# Substitutions in a minibinder against an NAD(P)-dependent dehydrogenase

Target sequence: MGDGGRIISISSGVGTRTGFAGMAYYAATKSALEGLSKGAARDLAHRGITVNVIQPGFINTEMNPEDSPYAEMFLATTAIDRFGRPEETAAGVVFLASPEASYVTGAILPIDGGYGA

Starting binder sequence: LPNRKVEVEFDAEENEIRVRIDGLEAVVPVGSSFDSLTIIIDDDGVSVLDNDTGELVTESMEEFEPPQ

Backbone model:
Amino acid sequence: MGDGGRIISISSGVGTRTGFAGMAYYAATKSALEGLSKGAARDLAHRGITVNVIQPGFINTEMNPEDSPYAEMFLATTAIDRFGRPEETAAGVVFLASPEASYVTGAILPIDGGYGA
Amino acid sequence: LPNRKVEVEFDAEENEIRVRIDGLEAVVPVGSSFDSLTIIIDDDGVSVLDNDTGELVTESMEEFEPPQ
Repeated sequence: MGDGGRIISISSGVGTRTGFAGMAYYAATKSALEGLSKGAARDLAHRGITVNVIQPGFINTEMNPEDSPYAEMFLATTAIDRFGRPEETAAGVVFLASPEASYVTGAILPIDGGYGA
Repeated sequence: LPNRKVEVEFDAEENEIRVRIDGLEAVVPVGSSFDSLTIIIDDDGVSVLDNDTGELVTESMEEFEPPQ
């Protein structure tokens, strides 16, 4: 069996805010995932395994609909003036899972309409 | 995953991402209560983990029979 594989983490900030933790906790959680992913990328590279993180922005879902009264606040910080669609996040998963992404490892890929920019 | 075909599909009816490799399928819920997920793809199949608990979230590692 040839070693080779893909580890793809999805870190949805919208879904993680059902609690009342402050911004420091949220930021620490994201930083820890980034560090863990980059460390794993280095540890597993000799096995041909890539390790990456997708960071979606605000996604139009039943839990966070684009027509909610909170949407204006969420969109204040995005460059693309709409929520993302789930299939736009899935496109990132398809790419990172593909053989063509074999040189992409330890990466953080925002699919967030410019939110993190 | 040289020589392996990986397909990913979004199922809008169920708000799910379906990851398929060599006829095996894993389902990744995107509109559920899961806050973050990790998808692991290797020779043996596809696994989905909840990042907060480390537990498998995969509904099943089922054989997928595509429509004709």

The target was an actinomycete NAD(P)-dependent dehydrogenase of the short-subunit alcohol dehydrogenase family, possibly a single domain of it. The site comprised a strand, R6 to S11, its flanking loops, and a helical face from P86 to A97. The 68-residue binder laid its fourth strand alongside the target's: L37, I39 and I41 formed backbone hydrogen bonds with target I10, I8 and R6, respectively. Binder V8, F10, I17 and I39 rested against the helix.

Every structure and binding outcome here was computed, and nothing was measured. Each design was built on the running best, initially the starting binder, and compared with it.

1. What I39→W/N51→M did, basically, was reduce predicted binding. Binder I39 had packed against target V93, while N51 only grazed the site. Tryptophan may have been too bulky beside the helix, but the complex could not be modelled reliably enough to tell.

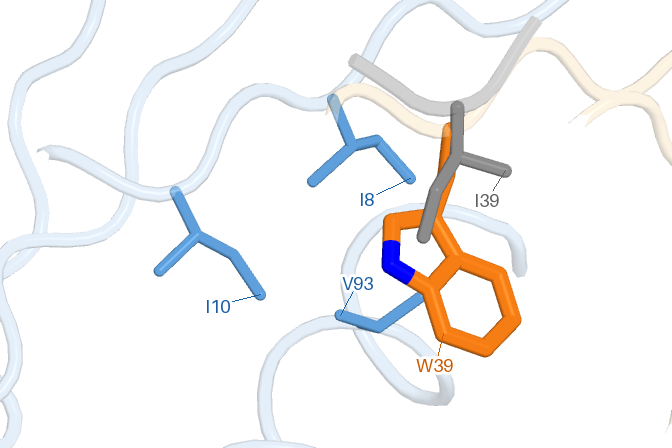
Binder I39→W near target I8, I10 and V93, with the old side chain in gray, the new one in orange and target residues in blue. Throughout, dashed lines are the polar contacts of just the one model drawn; the description keeps to bonds found in a majority of the models.

2. As for I39→Y/I41→Q, the binder was predicted to hold the target far more loosely, and no dependable arrangement emerged. Both isoleucines had paired with the target strand, their side chains meeting target V93 and R6. An aromatic ring and a polar amide plausibly suited that packing poorly, though either could have been responsible.

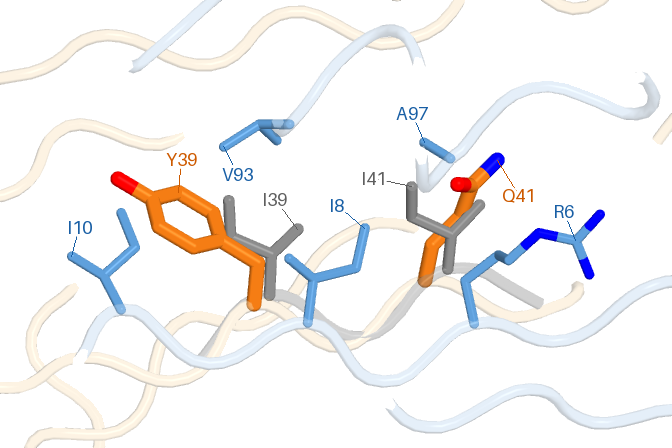
Binder I39→Y/I41→Q with target R6, I8, I10, V93 and A97.

3. For L37→H/T38→F, the computed verdict was a loss. Binder L37 had paired with target I10, and T38 had hydrogen-bonded to target S9. Phenylalanine has no hydroxyl to offer a serine, and histidine brings polarity to an aliphatic position, but without a credible complex these explanations remained inferences.

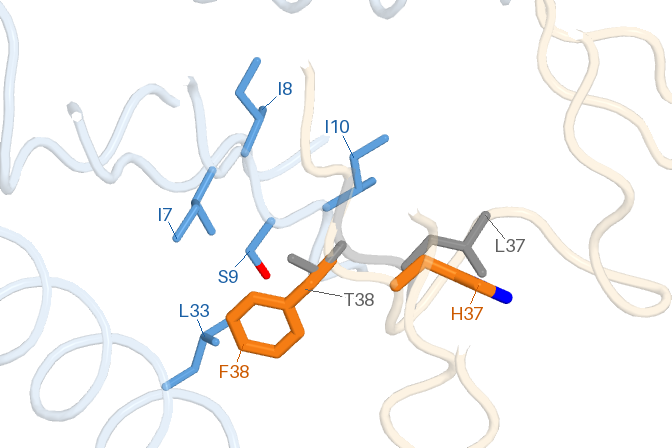
Binder L37→H/T38→F with target I7 to I10 and L33.

4. What I17→R/G31→S/L37→I did was leave predicted binding about as it was, so none was kept. Binder I37 retained the backbone bond to target I10 and added packing against it, whereas R17 gave up contact with target A90. Position 31 stayed peripheral. The changes may have been individually mild or may have cancelled.

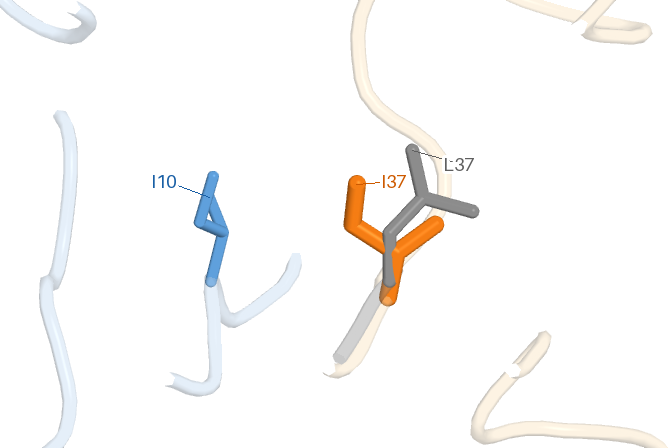
Binder L37→I beside target I10.

5. With R4→E/F10→V/D35→N, the design was expected to bind much like the running best, which stayed in place. Binder V10 met target P86 and A90, where phenylalanine had met P86 and E87. N35 formed hydrogen bonds with target S12, which aspartate had only brushed, and position 4 remained uninvolved. The extra bonds brought no evident net benefit.

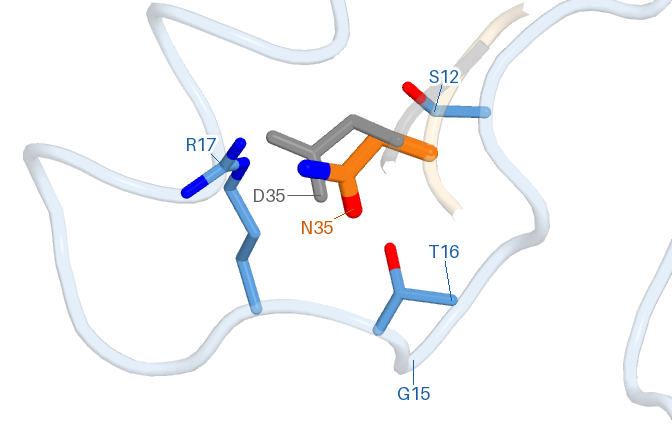
Binder D35→N with target S12, G15, T16 and R17.

6. The verdict on N15→A/S36→N/D43→L was a predicted gain, and all three were carried forward. Binder S36 had scarcely reached the target; N36 made backbone hydrogen bonds with target I10 and S11 and packed against S12 and R17. Nearby, binder F34 gained contact with target A90 and V93, and D35 bonded to the backbone of target G13. Positions 15 and 43 had little contact before or after, so extended strand pairing seemed the likeliest explanation, although S36→N was not tested alone.

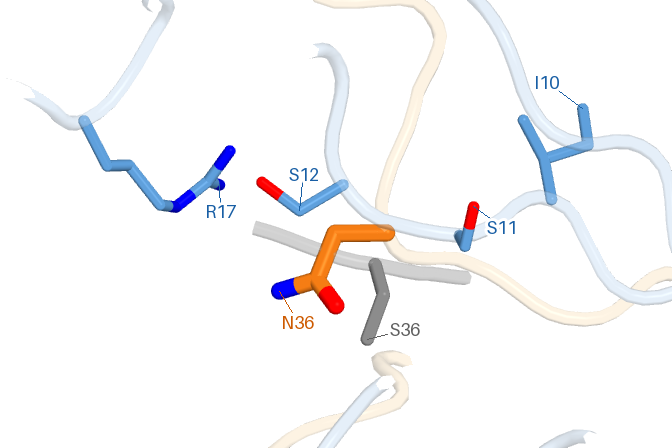
Binder S36→N with target I10, S11, S12 and R17.

7. In effect, P2→E/I17→V/I39→L left modelled binding about unchanged and was not retained. Binder L39 preserved both the backbone bond to target I8 and the packing against V93, suggesting that a similarly sized aliphatic residue fitted. V17 lost isoleucine's contacts with target A90, V93 and V94, while binder V8 picked up V93. Position 2 remained marginal.

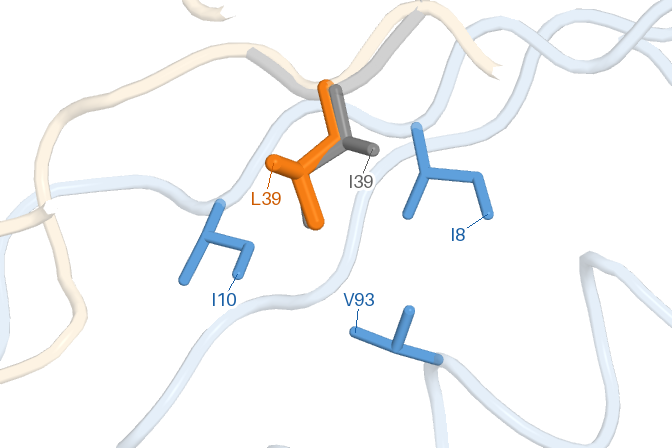
Binder I39→L with target I8, I10 and V93.

8. As for I17→M/D35→F/D52→V, the prediction was looser binding. Binder D35 had hydrogen-bonded to target G13 and T16 and formed a salt bridge with R17. F35 instead packed against target I10 and made a backbone bond with S12, and the binder shifted. M17 kept only A90 of its helix partners, and position 52 still skimmed target Y25. Losing the polar network may have contributed.

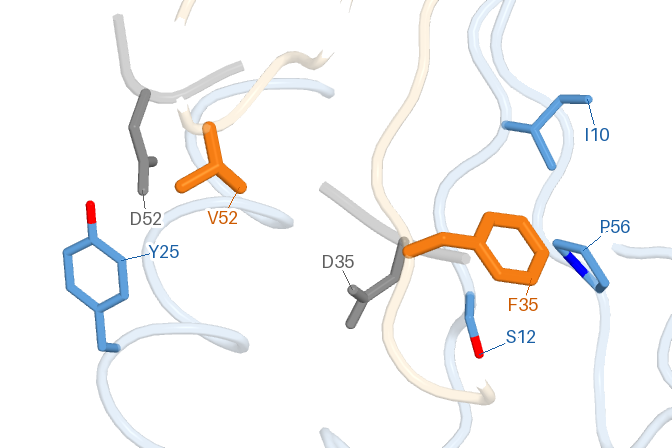
Binder D35→F/D52→V with target I10, S12, Y25 and P56, the old binder superposed on the new pose.

9. For N36→S/N51→V, the computed verdict was a large loss, with no trustworthy placement of the binder. N36 had paired with target I10 and S11, and binder N51 had hydrogen-bonded to the I10 backbone, which a valine side chain cannot do. Since the starting binder had docked with S36, the reversion alone seemed an incomplete explanation.

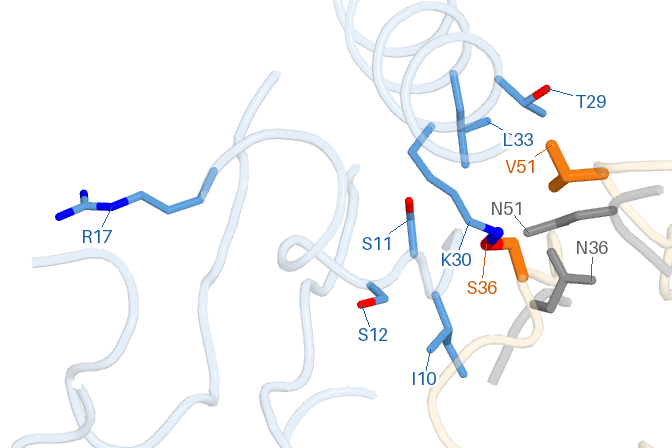
Binder N36→S/N51→V with target residues including I10, S11, S12 and R17.

10. What S33→G/I40→M did was boost predicted binding, making this the running best. Binder M40 kept isoleucine's contact with target I7 and also reached M1, as a longer, flexible side chain might. Position 33 made no lasting contact either way, though glycine could have relaxed its loop. Binder V6, V8 and F10 gained packing against target A97, V93 and I10, while some other contacts disappeared. The credit could not be divided.

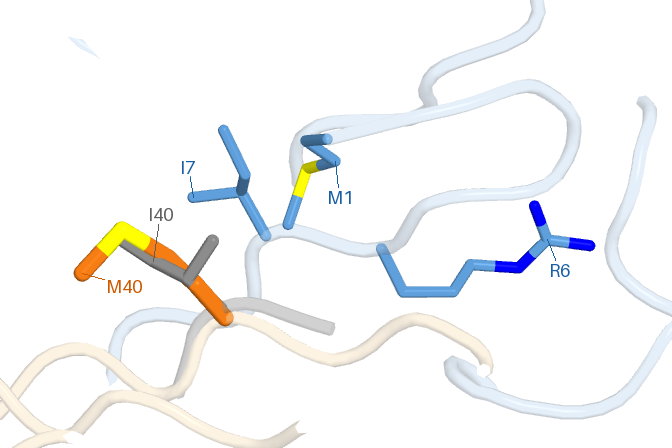
Binder I40→M with target M1, R6 and I7.

11. With D35→H/N36→Y/D42→Y, the binder was expected to attach more loosely. H35 lost aspartate's contacts with target S12 and G13. Y36 packed against target S11, S12, T29 and L33 but gave up the backbone bonds, and position 42 stayed at the fringe. The binder shifted, so accommodating the ring at 36 may have cost more than its packing returned.

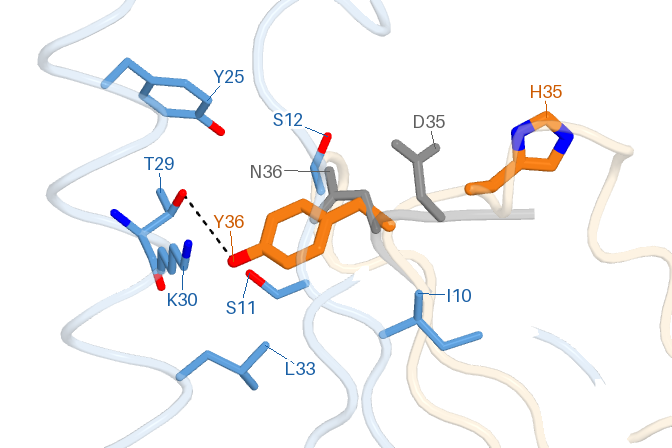
Binder D35→H/N36→Y with target residues including I10, S11, S12, T29 and L33.

12. The verdict on E13→V/I17→V/E65→R was a predicted gain, and all three were kept. None of these positions touched the target consistently, before or after. Elsewhere, binder L1 gained a backbone bond with target A97, while P2 and F34 settled against target G4 and P86. Direct contacts did not explain this result.

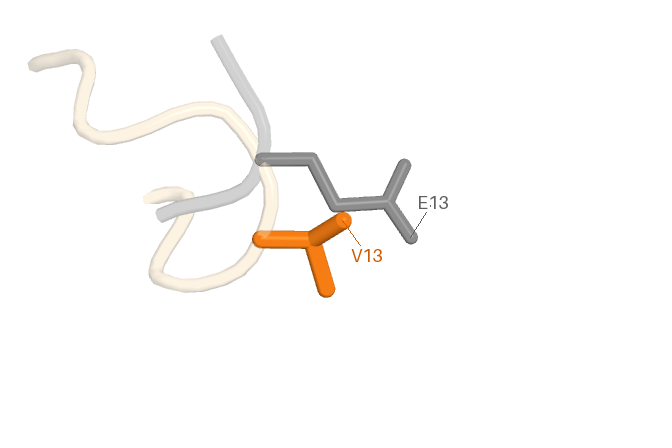
Binder E13→V, with no target residue near enough to draw.

13. What F10→V/D35→A/L37→H did was sharply reduce predicted binding, leaving no reliable complex. Binder F10 had covered target I10, P86, T89 and A90, while D35 and L37 had paired with target S12 and I10. V10 had been tolerated in design 5, in a different background, whereas H37 had also featured in the loss in design 3. That cast suspicion on histidine without isolating it.

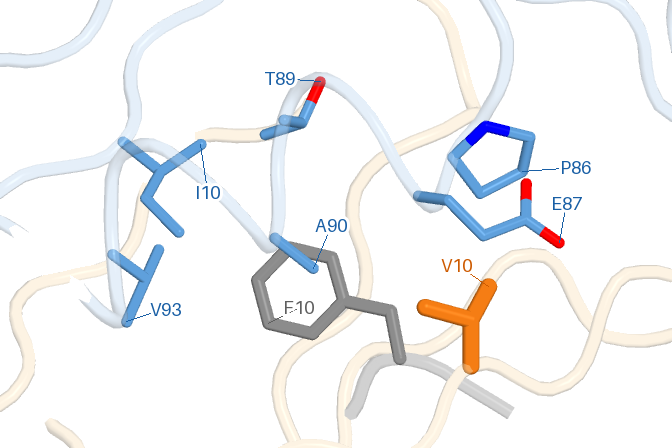
Binder F10→V with target I10, P86, E87, T89, A90 and V93.

14. As for D35→V/N36→F, modelled binding was far looser. Binder V35 retained the backbone bond with target S12 and touched T16. F36 packed against target S11, T29 and L33, whereas N36 had by then been making only glancing contact. However, binder L1, P2 and F10 lost target A97, G4 and P86, suggesting that new hydrophobic packing here disturbed the fit elsewhere.

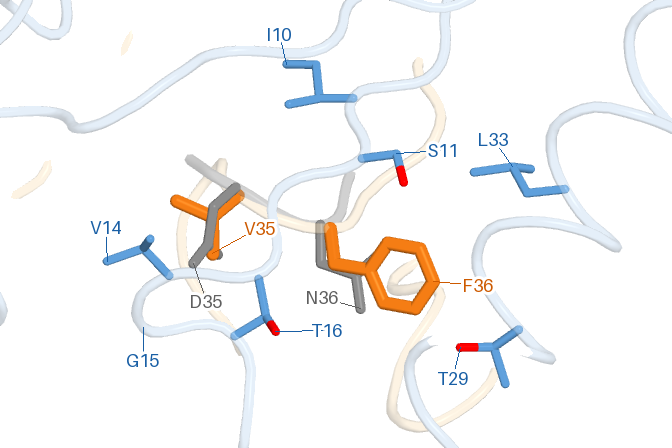
Binder D35→V/N36→F with target residues including S11, T16, T29 and L33.

15. For D35→I/T38→Y/M40→Q, the computed verdict was a large loss. The original binder residues had engaged target S12, S9 and the M1/I7 pair, respectively, and their replacements could not be placed with any certainty. A hydrophobe at the polar loop, crowding at 38 or added polarity at 40 could each have mattered.

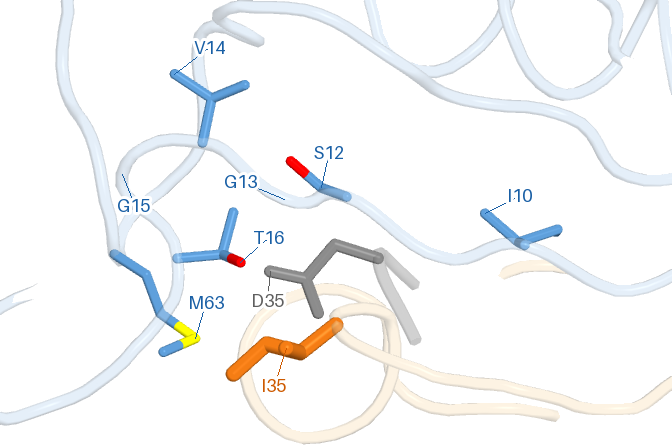
Binder D35→I with target I10, S12 to T16 and M63.

16. What L1→I/I39→V did was greatly reduce predicted binding. Binder I1 lost leucine's backbone bond with target A97, and neighbouring P2 left target G4. V39 still paired with target I8. Release of the binder's N-terminus or poorer filling by valine might have been responsible, but the contacts hardly accounted for so large a drop.

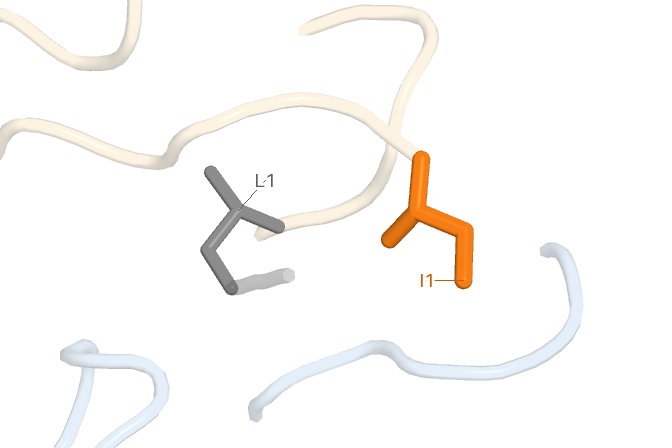
Binder L1→I, with the old binder superposed on the new pose and no target residue near enough to draw.

The overall best was design 12, predicted to bind far better than the start and with a confidently modelled interface. It carried E13→V/N15→A/I17→V/S33→G/S36→N/I40→M/D43→L/E65→R.

Final binder sequence: LPNRKVEVEFDAVEAEVRVRIDGLEAVVPVGSGFDNLTIMIDLDGVSVLDNDTGELVTESMEEFRPPQ

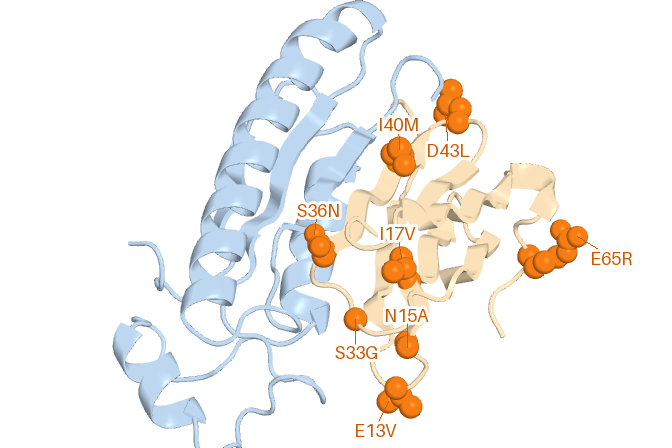
The final complex, with the target in pale blue, the binder in pale orange and side chains differing from the start as orange spheres.

The predictions favored a binder that paired a strand with target R6 to S12 and covered the adjacent helix with hydrophobic side chains, here V6, V8, F10 and F34. Along the binder strand, they favored leucine or isoleucine at 37 and 39, isoleucine at 41, a small hydroxyl-bearing threonine at 38 facing target S9, and methionine at 40 against target M1 and I7. Beside the target's S12 loop, small polar residues fared best: aspartate or asparagine at binder 35, and asparagine at 36. Binder L1 and N51 seemed worth preserving, while position 17 was more forgiving.

Because substitutions always came in groups, these preferences remained inferences. Designs were predicted to bind worse when they carried aromatics at 36, 38 or 39, valine at 39, hydrophobes at 35, histidine at 35 or 37, or glutamine at 40 or 41. On the whole, the models favored side chains that let the strands pair closely over bulkier ones that merely added contact.